# Side-chain replacements in a minibinder against lumazine synthase

A binder for this site had to match a chemically mixed surface, on which leucine and methionine side chains lay among acidic and basic residues, next to a glycine-rich loop. Covering nonpolar groups can stabilize a complex, but stripping water from a charge is costly unless a partner compensates. The target was 6,7-dimethyl-8-ribityllumazine synthase from core chlorophytes, and the binder was a 65-residue minibinder. All structures and outcomes here came from computational prediction, not from measurements of binding.

Target sequence: MQSQITRSGAARCGGVAPRRAMAMAHCSSCSGRNGSRMASIGTGLAAPAAAAPQQQQQQQSRRRRTAVRAAAGANVRHGAVVAKPGARFAVVVGRFNDLVTKLLLEGALGAFQSHGATMDNVEVCWVPGSFELPVMAKAMAKSGKFDAVICIGVVVRGATTHYDAVVSAATSGVLNAGVDTGVPTVFGVLTCDTMEQALDRAGGKVGNKGAEAAITAIEMANLLGDLRAEGLAAPAWGPGK

Starting binder: MRHFDYTAAEARRILRRLRRRERGTDRPNMRRLLREIFREYLAGYLAFKARGGDDDDDNDDFLED

Backbone model:
């Protein structure tokens, strides 16, 4: 009757495709290519060769006590997944498909809390849908008040090109918000063929993607914060910062 | 109050999933949220059935708690 927007996805119960796509997406289980992948995946090895190794070496000998060393002798850094005191996070959540986005949000809030965030420092903003995520995320990122932003949305495939347009705009826009501001902007948008698939990713059989987005936000905020405190990454947005 | 925009069969599958997850969670905030969502979605489903939606489809076993 009026379920036109949501019905189209139901027609593609192609069954095994999810399992095969899952296996490919799980490529961790096919990590048999691990040995050859080292250099190509990280890109970090190829690009970061920081300039000035000699002067860096003296400072680095003091700082190397805090870094984790890899087998090749590189300085390896990971962001902690525990929020630092005073860390601030923004959550932008789409109202469209709020059956699922509410569950994703609760997952994200639970993850922030269980990973040590002070919940008074988490700001939640509801926007109409996934198309509006980028403008709000960028505005909040540009404020200088947040250590990371996460975007939560749900887009379920329809019979028209509107699905592709919304997904493309949300994906590109959220990417650009983070790159342009230097504030981690996490893409927590579900793009699914059916509502049942979306529910399964909102705390069902395959976990909660909102919770995963919150943990990613904490990790990225910590990693960039640590690098910036050591002068190894540029400050967030603005050259004269 | 929310507009019902699923087939009756889809709605029943979703309602069963919501009920199962409510019973399976140890997190009070999540349980409360799942219960609120279930009630809201159920109201739409029942309104559809009351309007003579094409349905003596069956087993509404998710109502039995």
């Amino acid at each position: 009757m009026q379920s036109q927007i949501t019905r189209s996805g139901a027609a593609r119960c192609g069954g095994v495709a999810p399992r095969r796509a899952m296996a490919m997406a799980h490529c961790s289980s096919c990590s048999g290519r691990n040995g050859s992948r080292m250099a190509s995946i990280g890109t970090g090895l190829a690009a970061p060769a920081a300039a000035a190794p000699q002067q860096q070496q003296q400072q680095q000998s003091r700082r190397r006590r805090t870094a984790v060393r890899a087998a090749a002798g590189a300085n390896v850094r990971h962001g902690a997944v525990v929020a630092k005191p005073g860390a601030r996070f923004a959550v932008v959540v789409g109202r469209f498909n709020d059956l699922v986005t509410k569950l994703l949000l609760e997952g994200a809030l639970g993850a922030f809390q269980s990973h040590g965030a002070t919940m008074d420092n988490v700001e939640v903003c509801w926007v109409p849908g996934s198309f509006e995520l980028p403008v709000m995320a960028k505005a909040m990122a540009k404020s200088g008040k947040f250590d990371a932003v996460i975007c939560i949305g749900v887009v379920v495939r329809g019979a028209t090109t509107h699905y592709d347009a919304v997904v493309s705009a949300a994906t590109s826009g959220v990417l650009n918000a983070g790159v342009d501001t230097g504030v981690p902007t996490v893409f927590g948008v579900l793009t699914c063929d059916t509502m049942e698939q979306a529910l399964d990713r909102a705390g069902g059989k395959v976990g909660n993607k909102g919770a995963e987005a919150a943990i990613t936000a904490i990790e990225m905020a910590n990693l960039l914060g640590d690098l910036r405190a050591e002068g190894l990454a540029a400050p967030a947005w603005g050259p004269g910062k | 109050m929310r507009h019902f925009d699923y087939t009756a069969a889809e709605a029943r599958r979703i309602l069963r999933r919501l009920r199962r997850r409510e019973r399976g969670t140890d997190r009070p905030n999540m349980r409360r949220l799942l219960r609120e969502i279930f009630r809201e979605y159920l109201a739409g489903y029942l309104a559809f059935k009351a309007r003579g939606g094409d349905d003596d489809d069956d087993n509404d076993d998710f109502l039995e708690d």

In the starting model, binder helix 1 lay along target M195, E196, L199 and D200, while helix 2 covered target L99, K102, L103 and E106. Each variant was built from and compared with the template, the best design up to that point. All replacements were in the binder.

## L33M

L33M was computed to be unfavorable. In helix 2, L33 had rested against target K102, L103 and E106, whereas the methionine variant could not be placed reliably. A branched leucine may have suited this spot better than a longer, more flexible chain. The starting design remained the template.

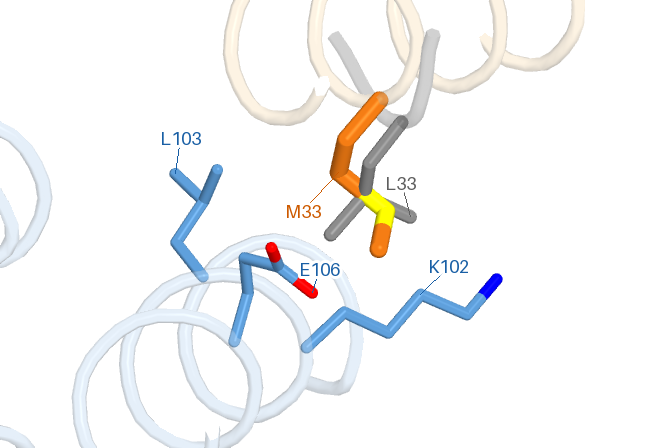
L33M beside target K102, L103 and E106, with the old side chain gray, the new one orange and target residues blue. These views use one predicted model apiece and draw its polar contacts as dashes; some don't hold up in repeat predictions, and the text doesn't count them.

## R2G+R17G

The pair R2G+R17G was computed to be unfavorable and was dropped. Binder R2, in a loop, had formed a salt bridge with target D98, while R17 in helix 1 had lain against target E196 and paired with D200. Glycine could supply neither charge and tends to destabilize helices. No dependable complex emerged, and the two effects could not be separated.

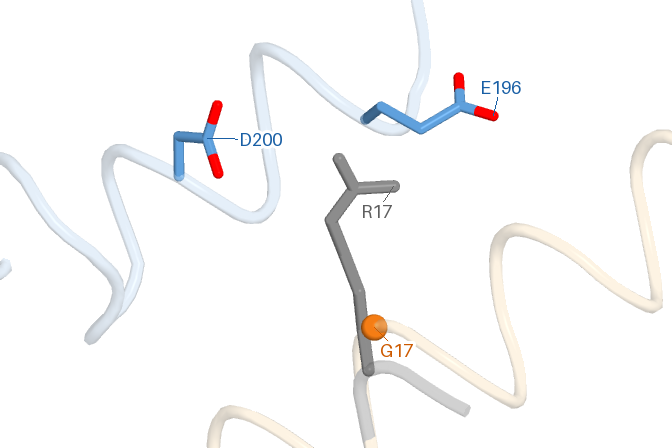
R17G with target E196 and D200.

## R13T+M30I

For R13T+M30I, the computed effect was unfavorable, leaving the template unchanged. Binder R13 in helix 1 had paired with target E196, and M30 in helix 2 had leaned on target E106. The variant's placement was uncertain. Loss of the charge or the introduction of β-branched residues into helices could have been responsible.

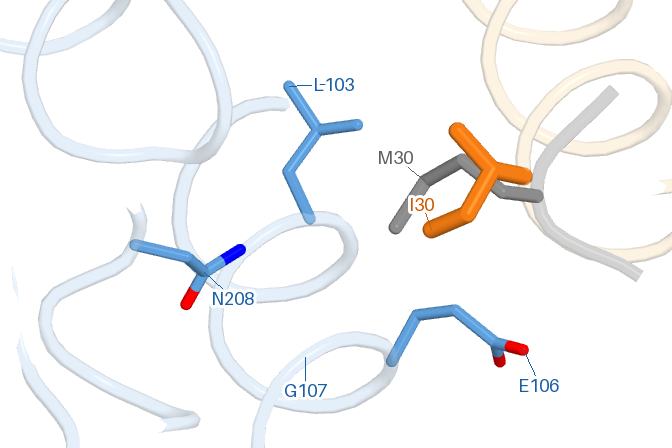
M30I with target L103, E106, G107 and N208.

## D5E+I14M

D5E+I14M was computed to be unfavorable and was set aside. Binder loop residue D5 had only grazed target Q2 and S3, but I14 in helix 1 had made nonpolar contact with target M195 and L199. No trustworthy arrangement was obtained. An altered fit at position 14 was a plausible cause, although D5E could not be excluded.

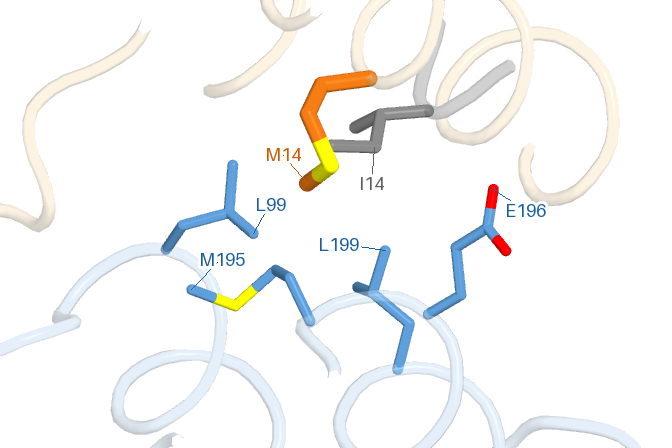
I14M with target L99, M195, E196 and L199.

## T7E

T7E was computed to be strongly unfavorable and was not retained. Binder T7 sat in a loop without persistent target contact, and the glutamate variant had no reliable placement. The contacts did not explain this large loss.

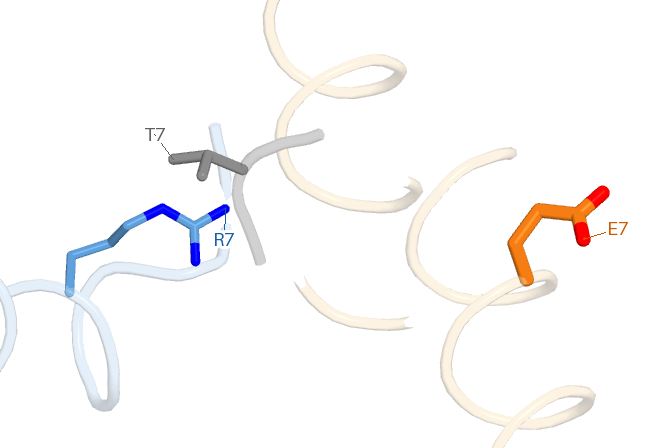
T7E near target R7, with the variant laid onto the template's pose.

## N29A

With N29A, the computed outcome was unfavorable, and the template stood. Binder N29 in helix 2 had only brushed target E106, yet the alanine variant could not be positioned with confidence. Removing a polar group near that carboxylate may have mattered, though so faint a contact offered little evidence.

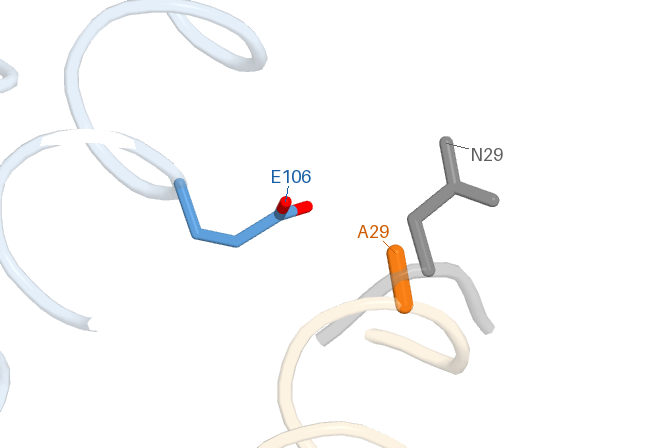
N29A with target E106.

## I14F+N29Y

Combining I14F+N29Y was computed to be highly unfavorable, and both were discarded. Aromatic rings replaced the binder isoleucine against target M195 and L199 and the asparagine near target E106. Either ring might have crowded the interface, but the modelled complex was too uncertain to show this.

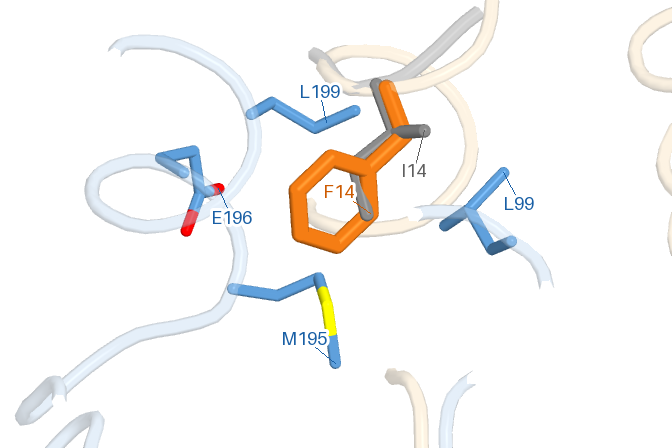
I14F with target L99, M195, E196 and L199, the variant laid onto the template's pose.

## R17K+Y41F

R17K+Y41F was computed to be favorable and became the template. Like the arginine, binder K17 lay against target E196 and formed a salt bridge with D200, but it also touched target L199. In helix 2, F41 preserved the tyrosine's contact with target L99. Lysine's methylene chain and the removal of a hydroxyl could each have suited these leucines, but neither replacement was tested alone.

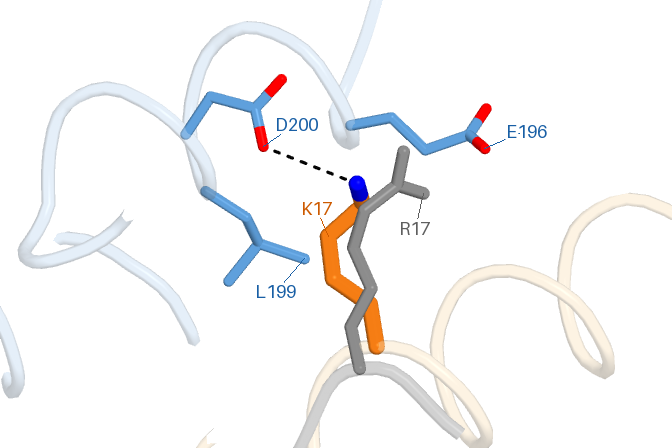
R17K with target E196, L199 and D200.

## R20E+N29R

The computed result for R20E+N29R was favorable, and both were carried forward. Binder position 20 in helix 1 had no lasting target contact before or after. Where N29 had scarcely reached target E106, R29 lay along it and formed a salt bridge. This charge pairing was a likely contributor, although the binder also moved and R20E might have acted indirectly.

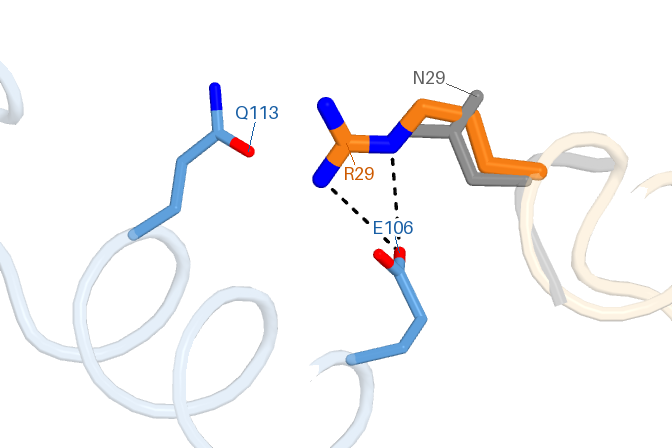
N29R with target E106 and Q113, the old binder laid onto the new pose.

## L18K+F41T

L18K+F41T was computed to be markedly unfavorable and was not kept. Binder L18 in helix 1 had lightly touched target L199, and F41 had covered target L99. The variant lacked a credible docking position. Both replacements put polar groups near target leucines, so either could have eroded the nonpolar contact.

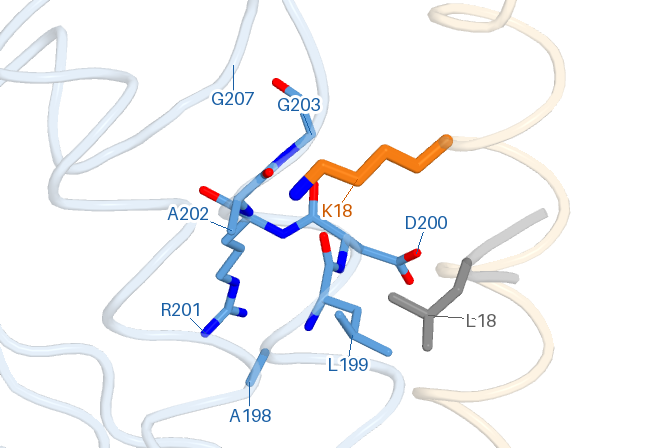
L18K near target L199, D200, A202 and G203, with the variant laid onto the template's pose.

## I14V+F41Y

A strongly unfavorable effect was computed for I14V+F41Y, so the template was retained. Binder I14 had contacted target M195, E196 and L199, whereas the shorter valine reached only M195 in a shifted complex. The restored Y41 still met target L99. Reduced coverage at position 14 offered one explanation, but the returning hydroxyl might also have carried a cost.

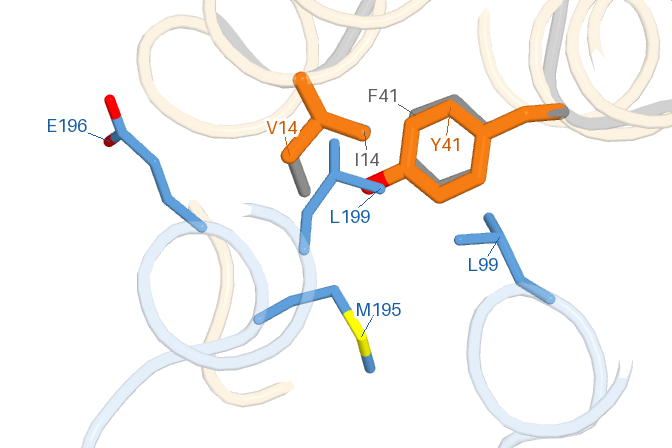
I14V+F41Y with target L99, M195, E196 and L199, the old binder laid onto the new pose.

## R29E

On its own, R29E was computed to be unfavorable. The salt bridge with target E106 gave way to two neighboring negative charges. The binder repositioned and its M30 gained contact with target L103, evidently without compensating. This isolated change supported a role for charge complementarity at position 29, and the template kept its arginine.

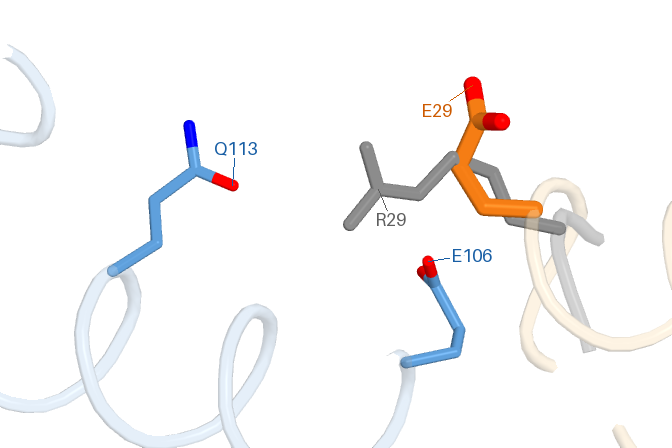
R29E with target E106 and Q113.

## I14M+D26Y

I14M+D26Y was computed to be very unfavorable and was abandoned. Binder I14 had lain against target M195, E196 and L199, while loop residue D26 had no regular partner on the target. Methionine at position 14 again coincided with an unreliable complex, suggesting a poor fit, though it was again accompanied by another replacement.

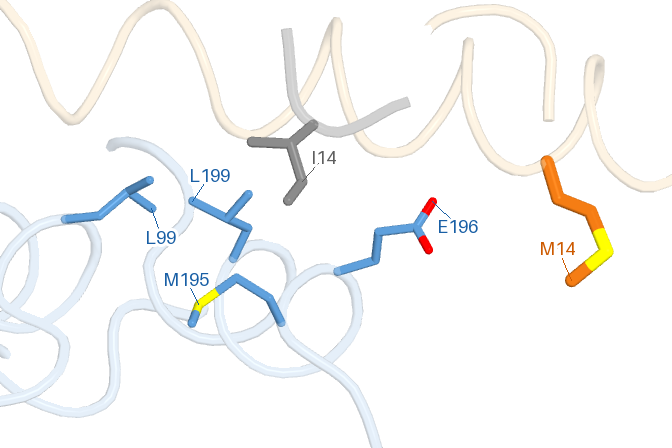
I14M with target L99, M195, E196 and L199, the variant laid onto the template's pose.

## K17P+R29K

For K17P+R29K, the computed change was sharply unfavorable, and neither was adopted. Binder K17 and R29 had formed salt bridges with target D200 and E106, respectively, and the variant's contacts could not be established. Proline removed a charge and probably distorted helix 1. Lysine preserved the charge at position 29, but its own effect remained unknown.

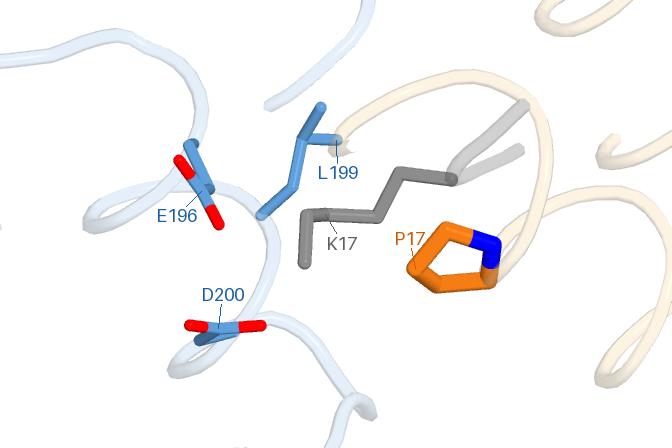
K17P with target E196, L199 and D200.

## R21M

R21M was computed to be favorable and gave the new template. In the preceding template, binder R21 in helix 1 had rested on target G203. With a shift of the binder, M21 covered target L199, G203 and G204. A flexible, uncharged chain probably suited this leucine and the adjoining glycine backbone better than a charged group did.

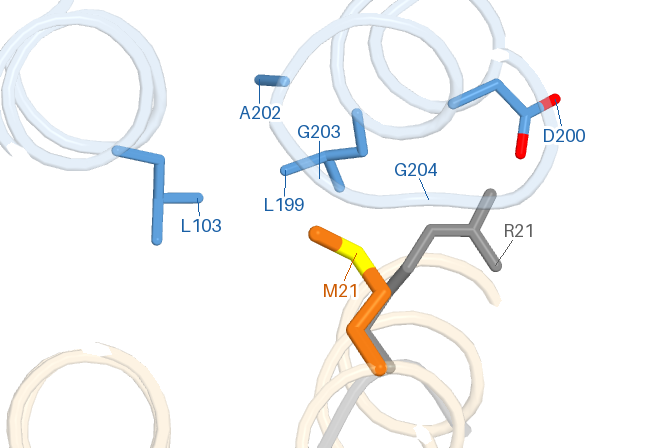
R21M with target L103, L199, D200, A202, G203 and G204.

## Resulting design and site preferences

The best design carried R17K+R20E+R21M+N29R+Y41F. It was computed to be far more favorable than the start, with a confidently predicted interface.

Final binder: MRHFDYTAAEARRILRKLREMERGTDRPRMRRLLREIFREFLAGYLAFKARGGDDDDDNDDFLED

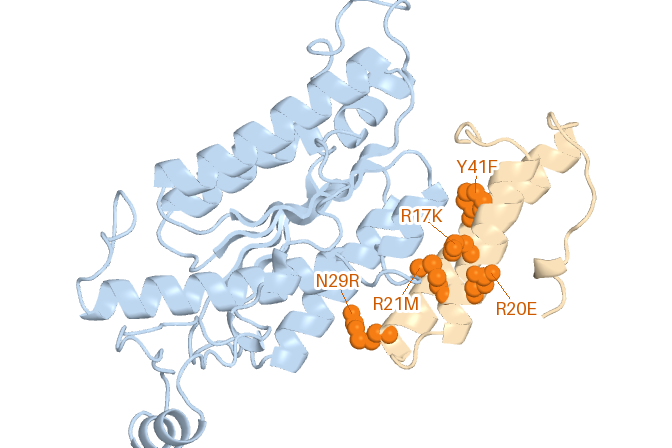
The whole final complex, with the target pale blue, the binder pale orange and side chains that differ from the start as orange spheres.

The predictions favored nonpolar contacts flanked by complementary charges. On binder helix 1, I14 met target M195, and M21 covered target L199 and the glycine loop. On helix 2, L33, L34 and I37 gathered around target L103, I37 and F41 covered target L99, and M30 leaned on target E106. Binder R13, K17 and R29 paired with target E196, D200 and E106, respectively, although K17 also lay near the like-charged target K205. Binder E40 paired with target K102, and binder Y6 formed a hydrogen bond with target N97. Y6, L34, I37 and E40 were never varied, so only their modelled contacts supported them.

Single replacements gave the clearest predicted preferences: methionine over arginine at binder position 21, leucine over methionine at 33, arginine over glutamate at 29, and threonine over glutamate at 7. Less directly, the paired replacements favored keeping isoleucine at 14, phenylalanine at 41 and positive charges at 13 and 17. The predictions argued against an acidic side chain facing target E106 and, more tentatively, against glycine or proline within helix 1 and polar replacements at binder positions 18 and 41.